# Editing a minibinder against phosphoribosyl-dephospho-CoA transferase

The target is phosphoribosyl-dephospho-CoA transferase from *Klebsiella pneumoniae*.

Target sequence: MSSTPRPHDLVWLNHASALEAIAEPWVAQQWRAALPVVVRRDVDDQARIPVGVRGMKREQRAAGWVQAHNIVRCVTPEMLVERERLLGSPFVSQPPVQAAIALTLHPWSWRWGVTGSTGYALATEIPVLHAASDLDLLIRAPQPLDREALREWLARVAQLPCRADTQVETPYGAFALNEWLRDGRALLKTSHGARLTATPWHREE

Starting binder: SLRRVKIETSNGDVVTKYVKDRPVNFSLPSGKFKVRLEIDKKAYLTITVYDKNGKLLIRVRFLLNKREQKFIFGVILDGKTYVYTVTVIRLN

Predicted complex (target, then binder):
């Protein structure tokens, strides 16, 4: 059992009131404790876990907070790409799921998974995918990764049956892989905002 | 358009069928599965898999929008997952 959920993890709460500081009135109509919330990047002075709530519409995203002790289940992006889960998914025919299956056929040296609508659909079996859905990919990179191996990943991603975007998560934040490999730098999304960096595995002042 | 549909399963079945505008029904060589293939006017391939007694196991639909496509999915029978690999080639 992981001690601390990370950005993009899906978490379930013990009760609906565990979800704090929601400003959006649609949440009470569309969200129930049986549905997960997604861990996001933020920080507060109360050591709460920052979460996001997904609504039925694309623009319906609501920021909130939860106490760690109210989390009763956690599903990571990496757990969602277990091949048997993908093969047996009710959404197996959707291009993002076929794309994820294709990526499992190669022995990557890093932990990776799916986020966004594909991750949500796989975790909940709620039909939020369609034929034109993009695939959101996450690589967990606690240590710097080999640049040539990352180029191979992007080359294989380009052959997938749907458009796919890869984020790489370091201890300091997450960045778009294609931007970093193309430009030698990328916006690193951190808990305190975004910063442009060439060295996403280094702490910056 | 006429398509060649090859099905390979993890238990060793291999079959090739040609599908156009009429459904194609057949049993896989192992005798464990019956399959129906159907392509509609919007170029969706529907694959329906039954057990040997005709009980529906799975129905999946795939959009055919390339000359060659491969699809991979699982079929559960008696608690075991059988992996289907389906290759579809547009012939004309």

All structures and binding changes here come from a computer model's assessment of each variant's interface, not from measurements.

## Strand 7 and nearby positions

The binder's I72, on strand 7, rests against the target's I101 and hydrogen-bonds to its Q98 through the backbone. Should we expect I72L to boost binding? Yes, a boost is predicted, and this design becomes the reference, the best so far and the base for further edits. Leucine keeps both contacts, while the binder's T81 loses a hydrogen bond to the target's E84, so the contacts don't explain the gain.

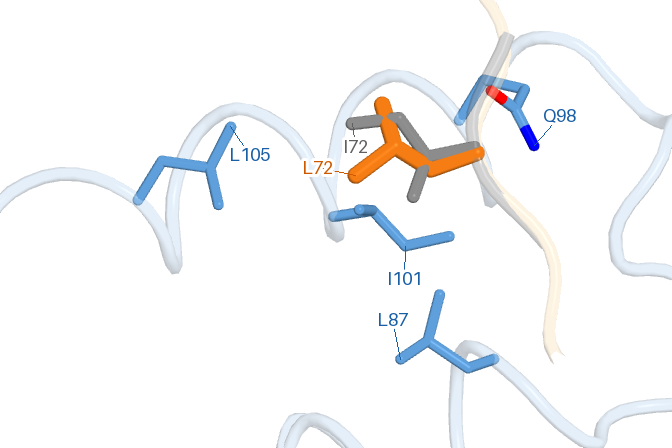
I72L beside target L87, Q98, I101 and L105, with the old side chain gray, the new one orange and target residues blue. Here and below, any dashes link polar atoms that lie close in one sampled model; some don't hold up in repeat predictions, and the text doesn't count them.

Neither N65, in a binder loop, nor T81, on strand 8, now touches the target steadily. Is binding lost with N65K and T81K? No, it's predicted to be preserved, and the reference stands. K65 hydrogen-bonds to the backbone of target P161, and K81 forms a salt bridge with target E84. These bonds may only repay the cost of displacing water.

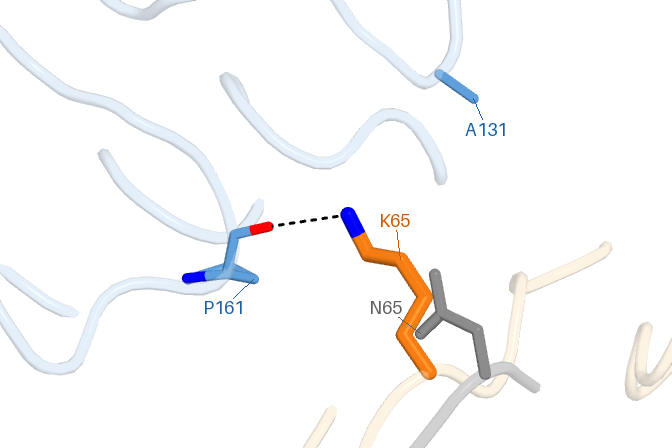
N65K beside target A131 and P161.

## Strand 6 and positions outside the interface

On strand 6, the binder's F62 lies against target S93 and Q98. Would F62V bind better or worse than the reference? Far worse, the model predicts. Valine only grazes S93, and fresh contacts from binder V60 to target V92 and binder T81 to target E84 don't compensate. It is probably too short to replace the ring.

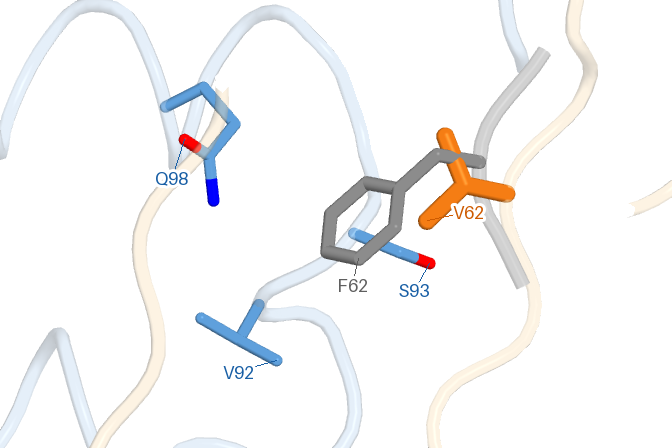
F62V beside target V92, S93 and Q98.

The binder's R61 bonds to target S93 through its backbone, while I76 has no regular partner. In deciding what to keep, should we expect R61A with I76K to bind worse? No, predicted binding improves, and both edits join the reference. A61 keeps the bond, which needs no long side chain, and K76 makes no lasting contact. The contacts offer no explanation, and neither edit can be credited alone.

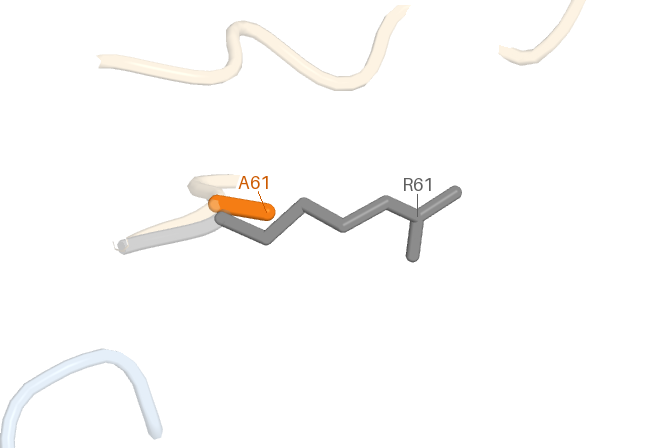
R61A, with no target residue near enough to draw.

The binder's V14 and Y50, on strands 2 and 5, don't engage the target. Is the V14T and Y50F design a poorer binder? No, it is modelled as equivalent, and the reference stays. The replacements don't engage it either, which likely explains the tie.

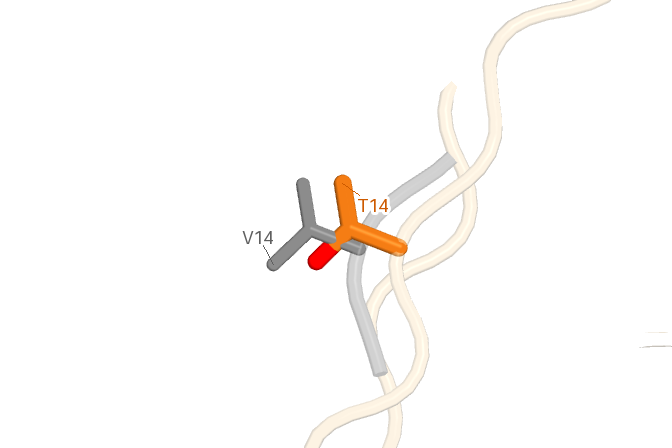
V14T, with no target residue in drawing range.

## Across strands 6 to 8

The binder's F62 meets target S93 and Q98, and its G74 shares a backbone-to-backbone hydrogen bond with target L87. Should we expect F62N with G74L to boost binding? No, expect a decline. The binder takes a different pose, with neither new residue in steady contact. Losing the ring, crowding the backbone bond, or both could be responsible.

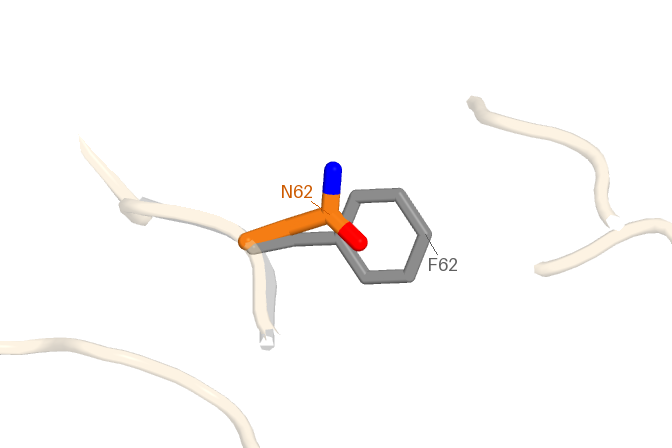
F62N, with the old binder laid onto the new pose and no target residue close enough to draw.

On strand 7, the binder's F73 presses against target V92. Is binding lost with F73V? Yes, predicted binding falls steeply. V73 just brushes target L87, and the binder's F62 loses target Q98, although its V60 now reaches V92. The large ring may both cover a hydrophobic spot and keep its neighbors seated.

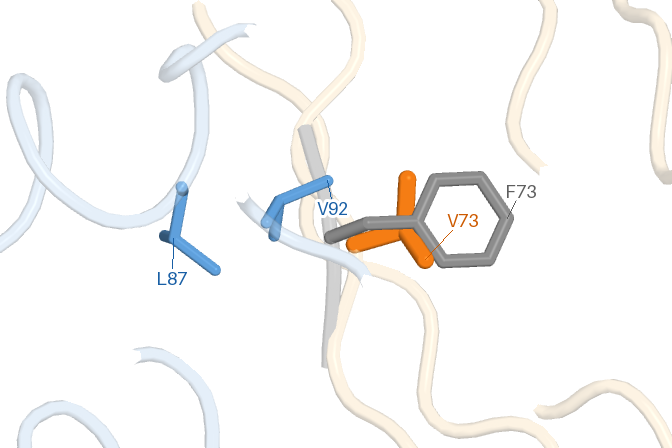
F73V beside target L87 and V92.

F62Y adds a hydroxyl to the binder ring that touches target S93 and Q98. Would this design bind better or worse than the reference? Much worse, by prediction. Y62 keeps S93, but neither it nor the binder's F71 rests against Q98 any longer. The site may lack room or a polar partner for the hydroxyl.

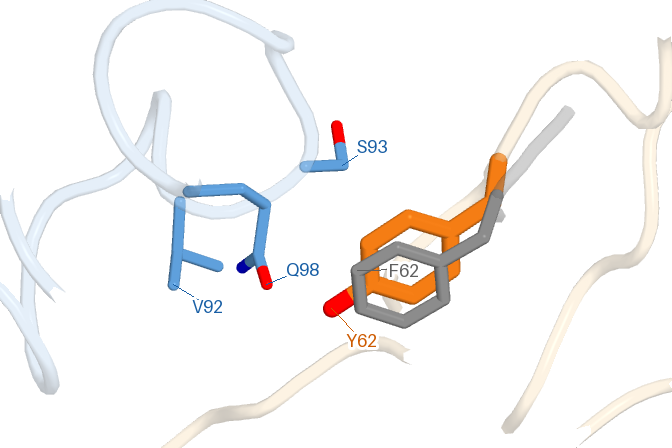
F62Y beside target V92, S93 and Q98.

The binder's V83 leans on target L87, while its F62 covers target S93 and Q98. Before keeping F62Q with V83R, should we expect weaker binding? Yes, the prediction is far worse than the reference. The model cannot place this binder reliably, so new contacts can't be read. Making both hydrophobic residues polar plausibly costs packing, though their effects can't be separated.

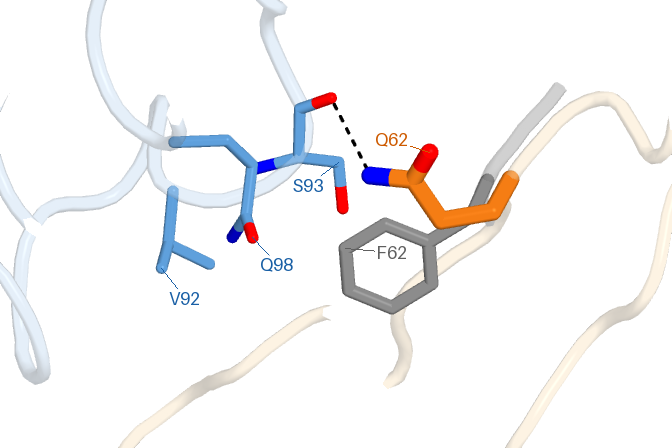
F62Q beside target V92, S93 and Q98.

The binder's I58, on strand 6, has no consistent target contact. Is the I58R design a poorer binder? No, it is predicted to be better and becomes the reference. R58 hydrogen-bonds to the target backbone at L87, G88 and S89 and nestles against G88. Here a target helix gives way to a loop, probably leaving carbonyl oxygens open to arginine's long reach and positive tip.

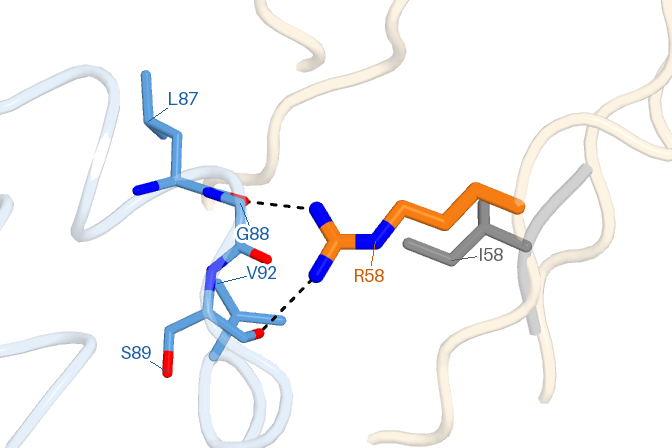
I58R beside target L87, G88, S89 and V92.

## Around the turn between strands 6 and 7

The binder's K70 skims target Q98, and its F71 sits against the same residue. Should we expect K70T with F71G to boost binding? No, expect no real change, so the reference stays. Both new residues touch Q98 only lightly. Binder V60 gains contact with target V92, while binder R58 loses its bond to target G88. The ring at 71 seems dispensable, unless K70T is compensating.

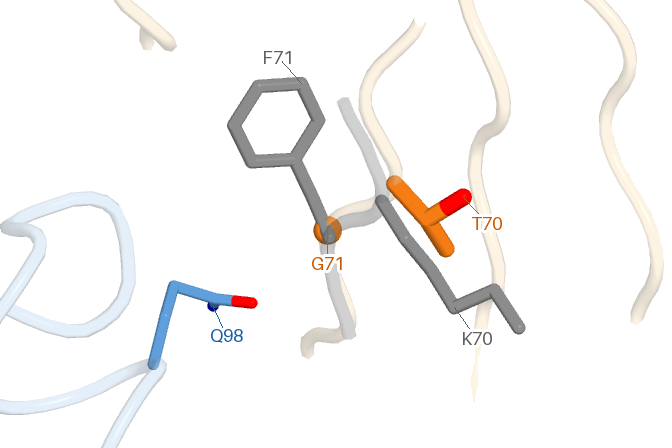
F71G and K70T beside target Q98.

The binder's L63, on strand 6, lacks a steady partner. Is binding lost with L63M? No, it holds in the prediction, and the reference is unchanged. Methionine grazes target A131, and binder L72 picks up target L105. Binder T81, which in the current reference touches and bonds to target E84, lets go. These small shifts may cancel.

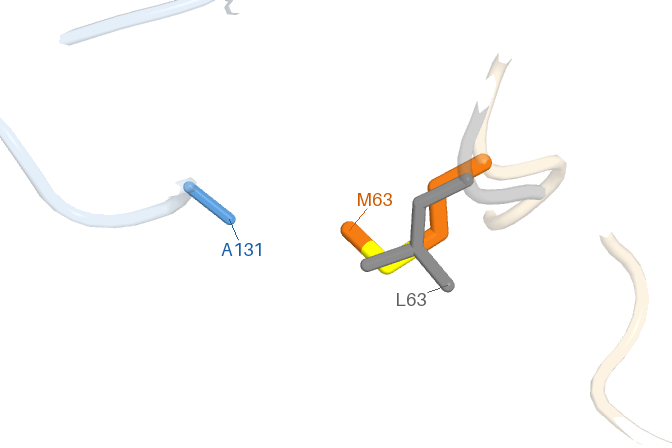
L63M beside target A131.

## Facing the target's L87 to S93

The binder's R58 bonds to the target backbone from L87 to S89, and its A61 to target S93. Would R58Q with A61N bind better or worse? The computed result is far worse than the reference. N61 keeps its backbone bond, but the shorter, neutral Q58 finds no steady contact. That suggests the loss of arginine matters, though A61N may contribute.

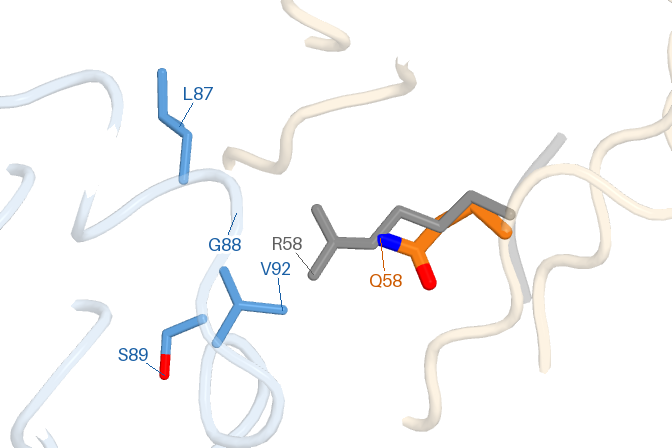
R58Q beside target L87, G88, S89 and V92.

The binder's A61 bonds to target S93, and its V83 touches target L87. In choosing whether to keep A61Y with V83I, should we expect it to bind worse? Yes, it is predicted to trail the reference. Both contacts survive, but binder R58 loses its bond to target G88. Added bulk at either position may nudge the strands out of place.

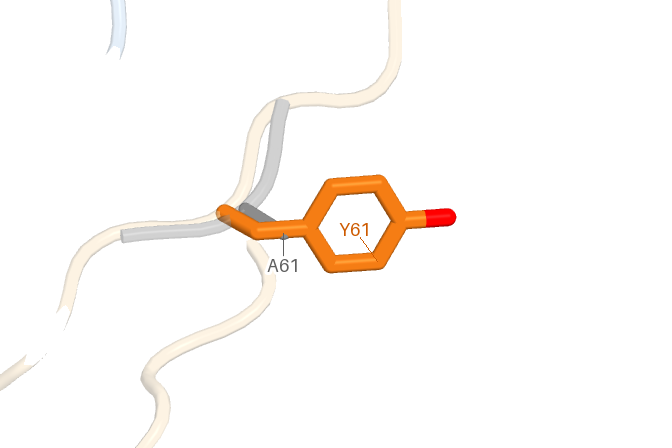
A61Y, with no target residue near enough to show.

The binder's G74 pairs its backbone with that of target L87. Is the G74A design a poorer binder? No, it is modelled as equivalent, and the reference keeps glycine. Alanine retains the bond and adds contact with L87, while binder T81 parts from target E84. A methyl group apparently fits without a net benefit.

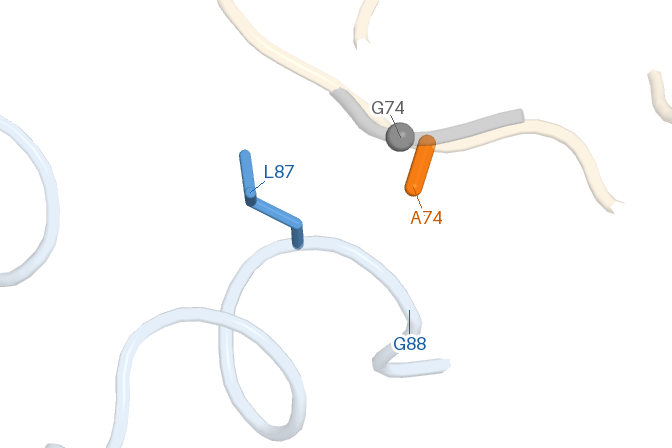
G74A beside target L87 and G88.

## Around the target's Q98

The binder's F62 still lies against target S93 and Q98. Should we expect F62Y to boost binding now that R58 is present? No, expect a decline here too. Tyrosine again keeps S93 and loses Q98, supporting the idea that its hydroxyl fits poorly.

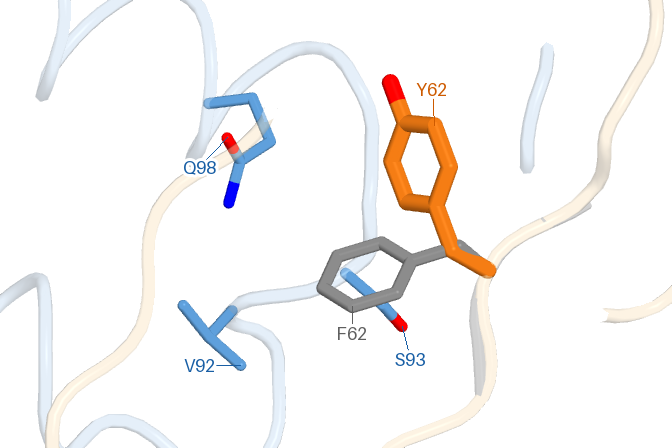
F62Y with target V92, S93 and Q98.

The binder's F71 rests on target Q98. Is binding lost with F71G alone? No, it's predicted to be preserved, and the reference stands. Glycine hardly reaches Q98, and binder V60 again meets target V92. The ring therefore seems to add little, even without K70T to compensate.

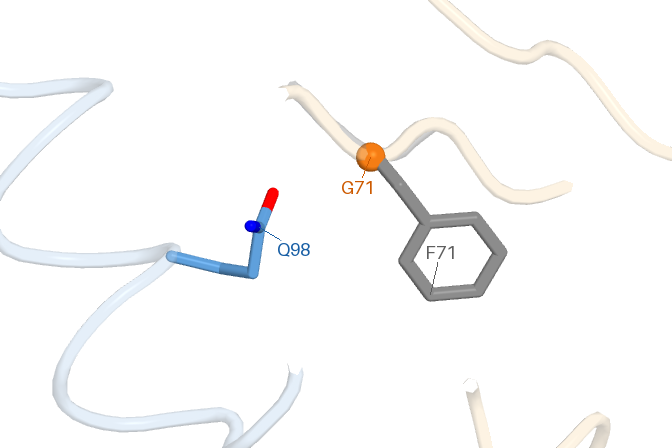
F71G beside target Q98.

The binder's L72 touches target I101 and bonds through its backbone to target Q98, while its R3, on strand 1, has no steady contact. Would R3Y with L72E bind better or worse? Neither, as the prediction is about the same, and the edits aren't kept. Y3 stays unengaged. E72 retains both contacts and adds a salt bridge to the target's R83, perhaps offset by placing a charge beside hydrophobic residues.

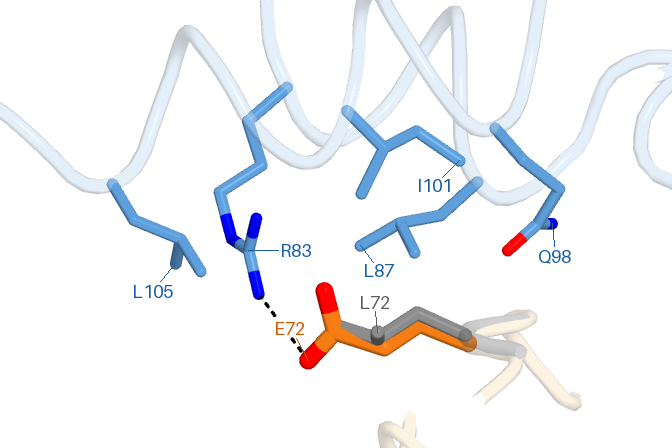
L72E beside target R83, L87, Q98, I101 and L105.

## What this target wants from a binder

The best design overall carries I58R, R61A, I72L and I76K. It is predicted to bind far better than the start, with a confidently modelled interface.

Its sequence: SLRRVKIETSNGDVVTKYVKDRPVNFSLPSGKFKVRLEIDKKAYLTITVYDKNGKLLRRVAFLLNKREQKFLFGVKLDGKTYVYTVTVIRLN

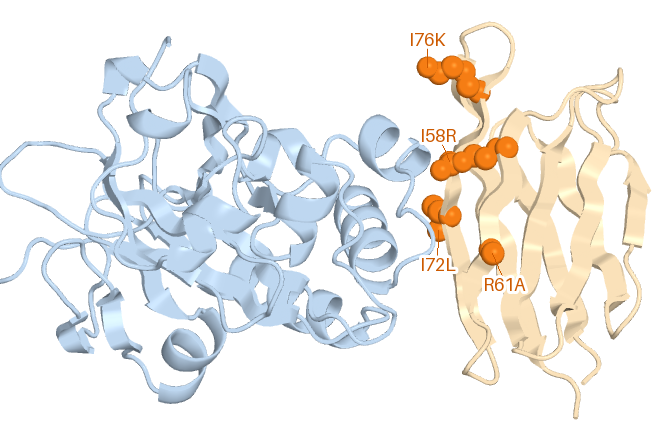
The whole final complex, with the target pale blue, the binder pale orange and side chains that differ from the start as orange spheres.

The predictions favor phenylalanine at binder position 62, against target S93 and Q98, and at 73, against target V92. They also favor arginine at 58, reaching the target backbone from L87 to S89.

Binder positions 61, 72 and 74 bond through their backbones. The best design has alanine at 61, leucine does better than isoleucine at 72, and either glycine or alanine suits 74. Valine at binder position 83 covers target L87, while the ring at 71 appears optional.

The predictions argue against valine at 62 or 73 and tyrosine at 62. Polar residues at 62, glutamine at 58, leucine at 74, asparagine or tyrosine at 61, and arginine or isoleucine at 83 also fare poorly, though only tested in paired edits. Designs that add salt bridges to the target's R83 or E84 show no predicted gain, so an extra contact alone is little reason to keep an edit.